How does a small protein grip a surface where charged and oily chemistry sit side by side? The target is a Uma2 family endonuclease from Streptomyces, and the site combines an aspartate-rich loop, an exposed stretch of helix and a small loop of serine and glycine. The binder is a 66-residue minibinder. Every structure and outcome here is computed, and none has been confirmed by experiment.

Target sequence: MSPTPRGKHVGTIRRLRRQLESRLPSGTAAYEVTSVGMPDDPDDYATPDLVLLPDEWDEGDAWLADPADAVLAGEAISQSEKARDIGQKDGWYAVAGVAALLVIDPRHGTWAPYARPESGSYQERSGGKFGEDVPLPEPPALVVATDSFPRYGTGAVG

Starting design: NNLFFNSSGDFKKFMKRVYYVMKKQAEKLGKSEEEVKEIFKKFLKKAPDLKTMEEAFKEADKLLKQ

This is the structural model for those sequences.
């Protein structure tokens, strides 16, 4: 059972979603806590903090989104999450074929977009610090500001 | 550090993911399903010696392109 997310974790996702929603191309919407399936294995799925899907997603009865329809997945690292678990997550999305993944780390105030999933890994990878703009890969080719993203507190957990 | 012991998924799921990736790459290379199954059997013999997911996908890709 995953720990209950802290306010700063959900606040990070809220801020990301607000920026994306105002600028997403027609036909694309942002969804929170929505599961994406692994091709060929209905028991293998991930639930990103945020995912961009076609607008029609919220009109259907499916519980697993097709990763081929997912333009971007967003993951905010929780305060307790280990580096090894993050490495497994980016591999999962790359195998599934999610076009892009944005990892946001409020522990360290960093961000990393990944793109071009091939042979089980993302071939394009960059990163930066809060206060710098995130260039999202195409589509949607948007820029996300991070200067307002919160950071987890110091001294309690690294 | 085995491929599997430090992940959130089980070994069976990970092997299915590798097989799926191999099938997609094999389509690009024009290989038959029977060829992919035989190559996957070779991969399974090496899988216990691999230490990371990246090593596993690189090994699978190497075997597929031989």
């Amino acid at each position: 059972m995953s720990p209950t997310p802290r306010g700063k974790h959900v606040g990070t996702i809220r801020r990301l979603r607000r920026q994306l929603e105002s600028r997403l191309p027609s036909g694309t919407a942002a969804y929170e806590v929505t599961s994406v399936g692994m091709p060929d294995d209905p028991d293998d799925y991930a639930t990103p903090d945020l995912v961009l899907l076609p607008d029609e997603w919220d009109e259907g009865d499916a519980w697993l989104a097709d990763p081929a329809d997912a333009v971007l997945a967003g993951e905010a690292i929780s305060q307790s999450e280990k580096a090894r678990d993050i490495g497994q997550k980016d591999g999962w999305y790359a195998v599934a074929g999610v076009a892009a993944l944005l990892v946001i780390d409020p522990r360290h105030g960093t961000w990393a977009p990944y793109a071009r999933p091939e042979s089980g890994s993302y071939q394009e990878r960059s990163g930066g610090k809060f206060g710098e703009d995130v260039p999202l890969p195409e589509p949607p080719a948007l820029v996300v500001a991070t200067d307002s993203f919160p950071r987890y507190g110091t001294g309690a957990v690294g | 550090n085995n491929l599997f012991f430090n992940s959130s998924g089980d070994f069976k799921k990970f092997m299915k993911r590798v097989y799926y990736v191999m099938k997609k790459q094999a389509e690009k290379l024009g290989k038959s399903e029977e060829e992919v199954k035989e190559i996957f059997k070779k991969f399974l013999k090496k899988a216990p010696d691999l230490k990371t997911m990246e090593e596993a996908f690189k090994e699978a890709d190497k075997l597929l392109k031989q």

In the starting model, the binder's first helix lays Lys13, Lys16, Arg17 and Lys23 along the target's Asp40, Asp41, Asp43 and Asp44. Binder Val21, and Phe57 from the third helix, rest against target Val95. This is our working design until a trial improves on it.

## Trial 1: Positions 6, 13, 20 and 23

Asn6→Glu/Lys13→Asn/Tyr20→Leu/Lys23→Asn underperforms in silico by a wide margin. The variant has no reliable pose, so we can only ask what the old residues do. Binder Lys13 hydrogen-bonds to the backbone of target Asp43, Tyr20 lies against Pro39 and Asp40, and Lys23 forms a salt bridge with Asp40. Trading two positive charges for an added negative one plausibly suits this acidic site poorly.

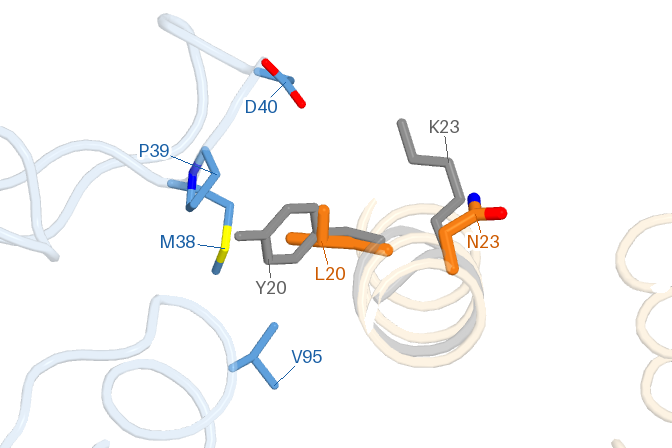
Tyr20→Leu/Lys23→Asn near target Met38, Pro39, Asp40 and Val95, with old side chains gray, new ones orange and target residues blue. The close-ups each come from a single predicted structure, whose polar contacts are dashed; some don't hold up in repeat predictions, and the text doesn't count them.

## Trial 2: Positions 10 and 53

Asp10→Glu/Met53→Ile is predicted to stabilize the complex. Binder position 10 has no lasting target contact in either form. Met53 only grazes target Gln88 and Gly91, whereas the shorter, branched isoleucine settles against Gln88. That fit may explain the gain, though the substitutions are not tested separately. Both enter the working design.

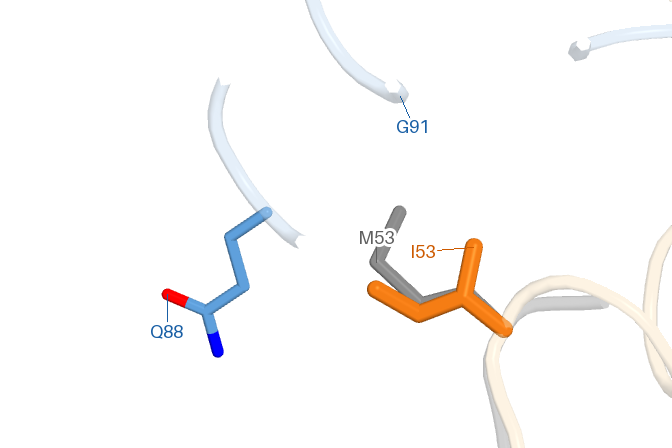
Met53→Ile beside target Gln88 and Gly91.

## Trial 3: Positions 20, 21, 25 and 57

With Tyr20→Phe/Val21→Met/Gln25→Met/Phe57→Glu, the design badly underperforms in silico, and its placement becomes uncertain. In the working design, Val21 and Phe57 share target Val95, while Gln25 hydrogen-bonds to target Ser119. Putting a carboxylate against that valine could be costly, but all four substitutions disturb contact residues, so none can be singled out.

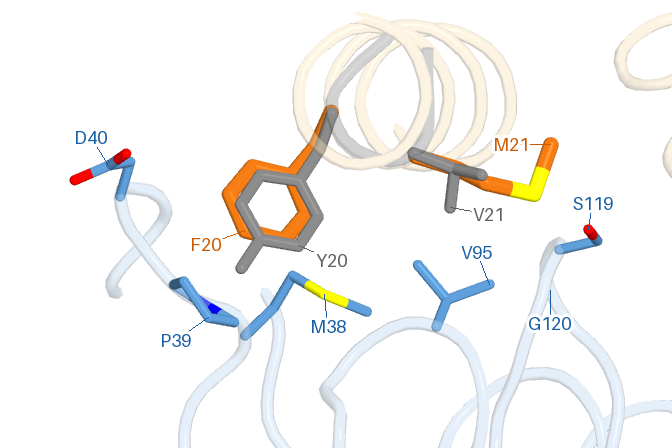
Tyr20→Phe/Val21→Met near target Met38, Pro39, Asp40, Val95, Ser119 and Gly120.

## Trial 4: Positions 13, 20, 23 and 57

Lys13→Arg/Tyr20→Glu/Lys23→Gln/Phe57→Ile is predicted to destabilize the complex severely. No dependable pose emerges. Glutamate would replace the binder's ring beside target Asp40 just as the neighboring lysine's charge disappears, which suggests repulsion. Isoleucine also offers less surface than Phe57 for covering target Val95 and Gly120.

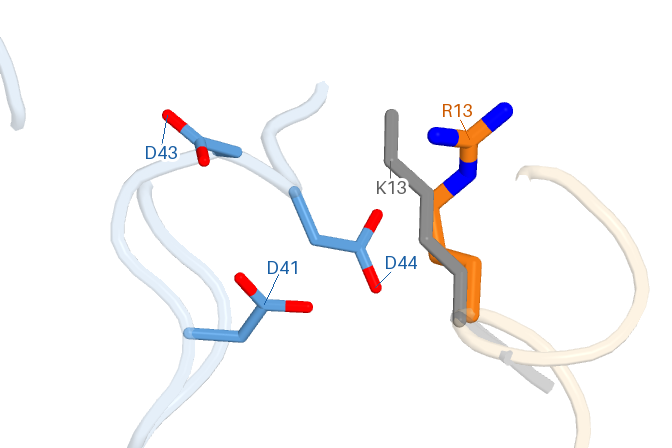
Lys13→Arg near target Asp41, Asp43 and Asp44, with the variant overlaid on the earlier design's pose.

## Trial 5: Positions 20, 23, 25 and 57

A large predicted destabilization follows Tyr20→Trp/Lys23→Ala/Gln25→Tyr/Phe57→Met. Again the model cannot place the binder with confidence. Alanine cannot replace the salt bridge to target Asp40, bulkier rings arrive at positions facing Pro39 and Ser119, and the ring on Val95 is gone. Lost charge and altered shape may both contribute.

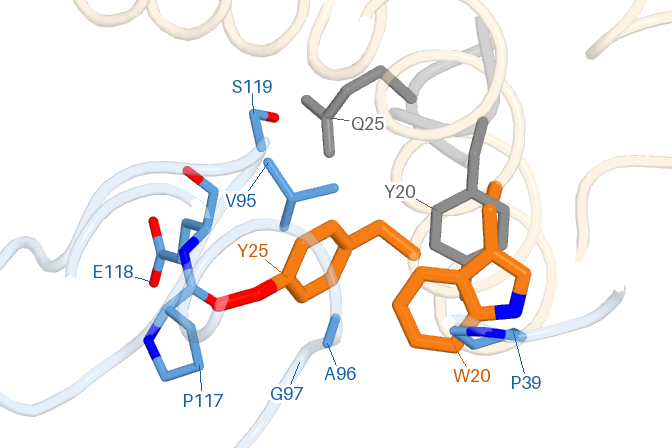
Tyr20→Trp/Gln25→Tyr near target Pro39, Val95 and the stretch leading to Ser119.

## Trial 6: Positions 4, 19, 23 and 54

Phe4→Asn/Tyr19→Phe/Lys23→Arg/Glu54→Lys leaves predicted stability essentially unchanged. Binder positions 4, 19 and 54 make no sustained target contact before or after. Arg23 keeps the salt bridge to target Asp40, suggesting that either positive side chain can serve here. The working design stays as it is.

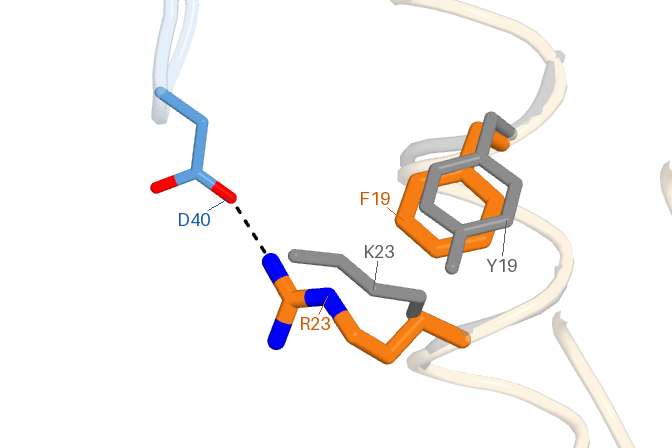
Lys23→Arg/Tyr19→Phe, shown with target Asp40.

## Trial 7: Positions 4, 53, 57 and 61

Phe4→Asn/Ile53→Glu/Phe57→Tyr/Asp61→Val outperforms the working design in silico. Tyr57 preserves the aromatic contact with target Val95 and Gly120. Glu53 only brushes Gln88, Val61 is as marginal at Ser119 as the aspartate it replaces, and Asn4 makes no steady contact.

The new contacts appear elsewhere: binder Arg17 leans on target Trp92, and binder Glu54 hydrogen-bonds to target Ser121. Perhaps the binder seats itself a little differently. All four substitutions are carried forward.

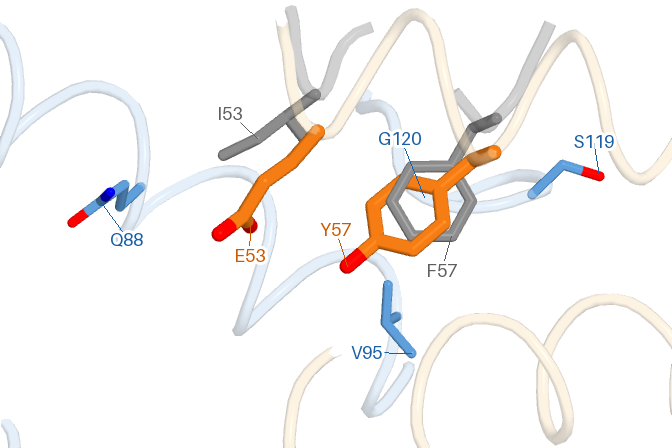
Phe57→Tyr/Ile53→Glu near target Gln88, Val95, Ser119 and Gly120.

## Trial 8: Positions 21, 28, 54 and 57

Val21→Pro/Lys28→Pro/Glu54→Phe/Tyr57→Glu heavily underperforms in silico, without a trustworthy pose. Proline lacks the backbone NH that a helix needs along its length, so two of them may distort the binder's first helix. Meanwhile, Phe54 cannot supply the side-chain hydrogen bond to target Ser121, and Glu57 puts charge where a ring covers Val95.

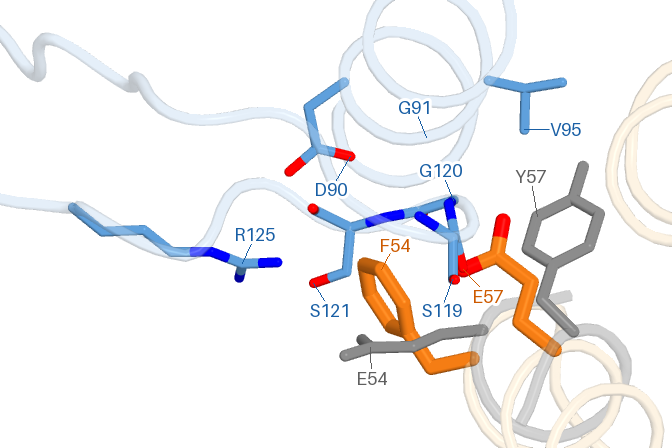
Glu54→Phe/Tyr57→Glu near target Gly91, Val95, Ser119, Gly120 and Ser121, with the variant overlaid on the earlier design's pose.

## Trial 9: Positions 28, 53, 54 and 57

For Lys28→Glu/Glu53→Asp/Glu54→Leu/Tyr57→His, the prediction is a much less stable complex. Leu54 loses the hydrogen bond to target Ser121. His57 still meets Val95 and Gly120, though with a smaller, more polar ring. Asp53 remains marginal at Gln88, and position 28 has no steady partner. These modest contact changes do not fully explain so large a drop.

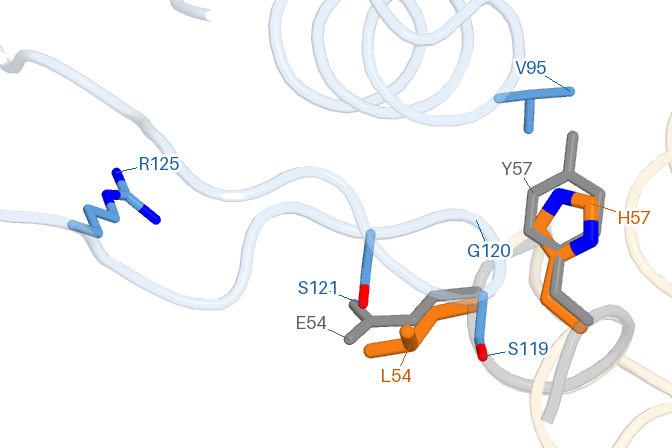
Tyr57→His/Glu54→Leu near target Val95, Ser119, Gly120, Ser121 and Arg125.

## Trial 10: Positions 20, 23, 25 and 54

Tyr20→Ile/Lys23→Arg/Gln25→Leu/Glu54→Gln underperforms in silico. Ile20 contacts target Met38 and Val95 in place of Pro39 and Asp40, and Leu25 gives up the hydrogen bond to Ser119. Arg23 holds its salt bridge, Gln54 switches from Ser121 to the backbone of Gly120, and binder Lys24 finds the backbone of Val95. The new contacts apparently do not make up for the old.

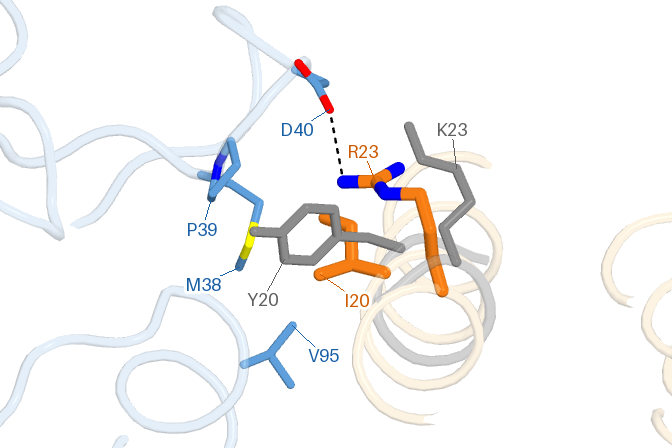
Tyr20→Ile/Lys23→Arg near target Met38, Pro39, Asp40 and Val95.

## Trial 11: Positions 13 and 61

Lys13→Arg/Val61→Lys is predicted to destabilize the complex sharply. Arg13 still rests on target Asp44 but loses Asp43, including the backbone hydrogen bond. Lys61 only skims Ser119, and binder Glu54 loses its hydrogen bond to target Ser121. Charge alone may not suffice at position 13, since arginine's broad, flat tip differs from lysine's compact amine, but Lys61 could share the blame.

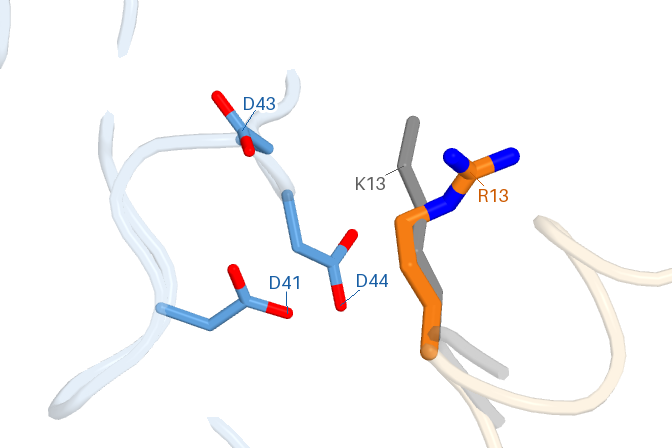
Lys13→Arg beside target Asp41, Asp43 and Asp44.

## Trial 12: Positions 2 and 60

Asn2→Gly/Ala60→Gly performs about the same as the working design in silico. Neither binder position engages the target steadily, before or after. Glycine generally makes a helix less stable, but no such cost shows here for position 60. Neither substitution is kept.

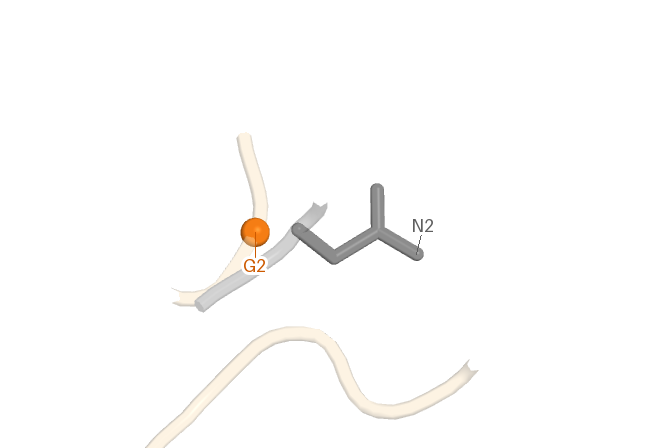
Asn2→Gly, with no target residue close enough to be drawn.

## Trial 13: Positions 25, 54, 58 and 65

Gln25→Glu/Glu54→Pro/Lys58→Gln/Lys65→Arg is predicted to make the complex more stable. Glu25 retains the hydrogen bond to target Ser119, Gln58 adds one to that serine's backbone, and Arg65 just reaches it. Pro54 trades the bond to Ser121 for packing against Gln88, so that bond is evidently dispensable in this setting.

Binder Glu53, Tyr57 and Val61 now nestle against target Gln88, Gly91 and Ser119, respectively, although Arg17 leaves Val95. A closer fit of the third helix is a reasonable reading. The working design takes all four substitutions.

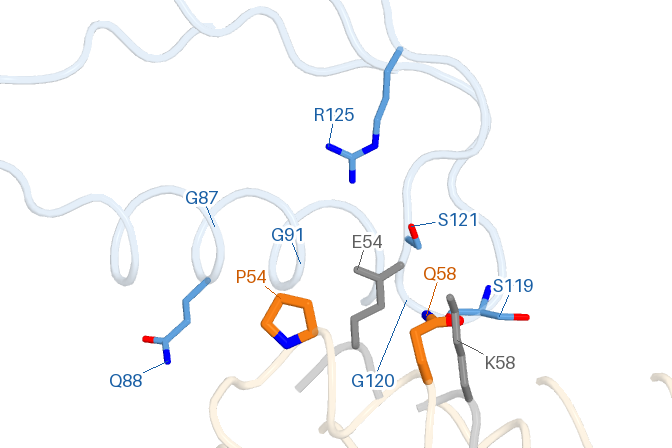
Glu54→Pro/Lys58→Gln near target Gln88, Gly91, Ser119, Gly120 and Ser121.

## Trial 14: Positions 13 and 65

The pair Lys13→Gln/Arg65→Phe greatly underperforms in silico. Gln13 keeps the backbone hydrogen bond to target Asp43 and the contact with Asp44, but it has no charge and no longer packs against Asp43. Phe65 loses touch with the target, while binder Tyr57 leaves Gly91 and Gln58 loses its bond to Ser119. Either substitution could be responsible, but keeping the bond to Asp43 is not enough.

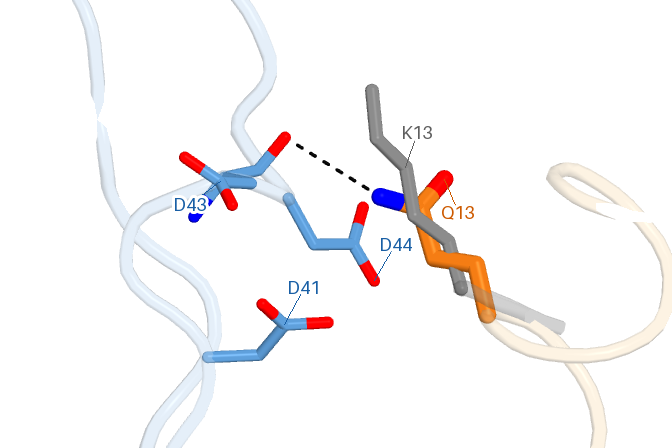
Lys13→Gln beside target Asp41, Asp43 and Asp44.

## Trial 15: Positions 13 and 54

Predicted stability falls with Lys13→Asn/Pro54→Ala. Asn13 also keeps the backbone bond to target Asp43 while ceasing to pack against it, and Ala54 no longer reaches Gln88. Along the first helix, binder Lys16 stops packing on Asp41, and both Tyr20 and Lys23 lose Asp40. The hold on the acidic loop seems to loosen well beyond the substituted residue.

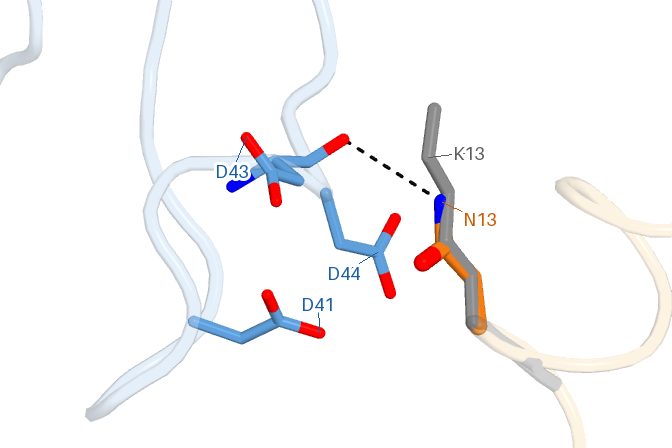
Lys13→Asn beside target Asp41, Asp43 and Asp44.

## Trial 16: Positions 13 and 23

Lys13→Leu/Lys23→Leu is predicted to destabilize the complex strongly. Leu13 still lies against target Asp43 and Asp44 but cannot offer lysine's hydrogen bond, and Leu23 forfeits the salt bridge to Asp40. Binder Lys16 and Tyr20 also lose their packing on Asp41 and Asp40. Greasy side chains appear to be poor partners for this row of carboxylates.

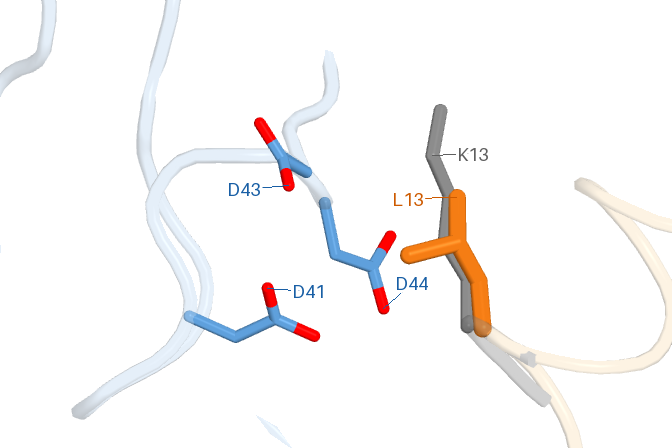
Lys13→Leu beside target Asp41, Asp43 and Asp44.

## What the target asks for

The best design overall comes from trial 13. It has a confidently modelled interface and far outperforms the start in silico, carrying Phe4→Asn/Asp10→Glu/Gln25→Glu/Met53→Glu/Glu54→Pro/Phe57→Tyr/Lys58→Gln/Asp61→Val/Lys65→Arg.

Final design: NNLNFNSSGEFKKFMKRVYYVMKKEAEKLGKSEEEVKEIFKKFLKKAPDLKTEPEAYQEAVKLLRQ

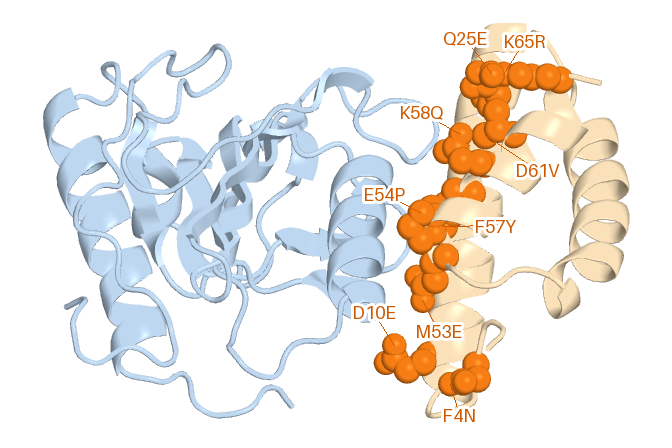
The whole final complex, with the target pale blue, the binder pale orange and side chains that differ from the start as orange spheres.

Along the target's acidic stretch, the predictions favor positive side chains: binder Lys13 at Asp43, Lys16 at Asp41, Arg17 at Asp44, and lysine or arginine at position 23 for Asp40. Lys16 and Arg17 are never varied, so their case rests on modelled contacts. Every variant replacing Lys13, or the Tyr20 that covers target Pro39, fares worse, though always with other substitutions present.

Around target Val95, they favor compact, nonpolar Val21 and a phenylalanine or tyrosine ring at binder position 57. Target Ser119 takes hydrogen bonds from Glu25 and Gln58, with Val61 alongside, while Glu53 and Pro54 fit against target Gln88.

The predictions argue against stripping positive charge from the face that meets the aspartates, placing carboxylates at positions 20 or 57, putting a nonpolar side chain at position 25, and introducing prolines within the first helix.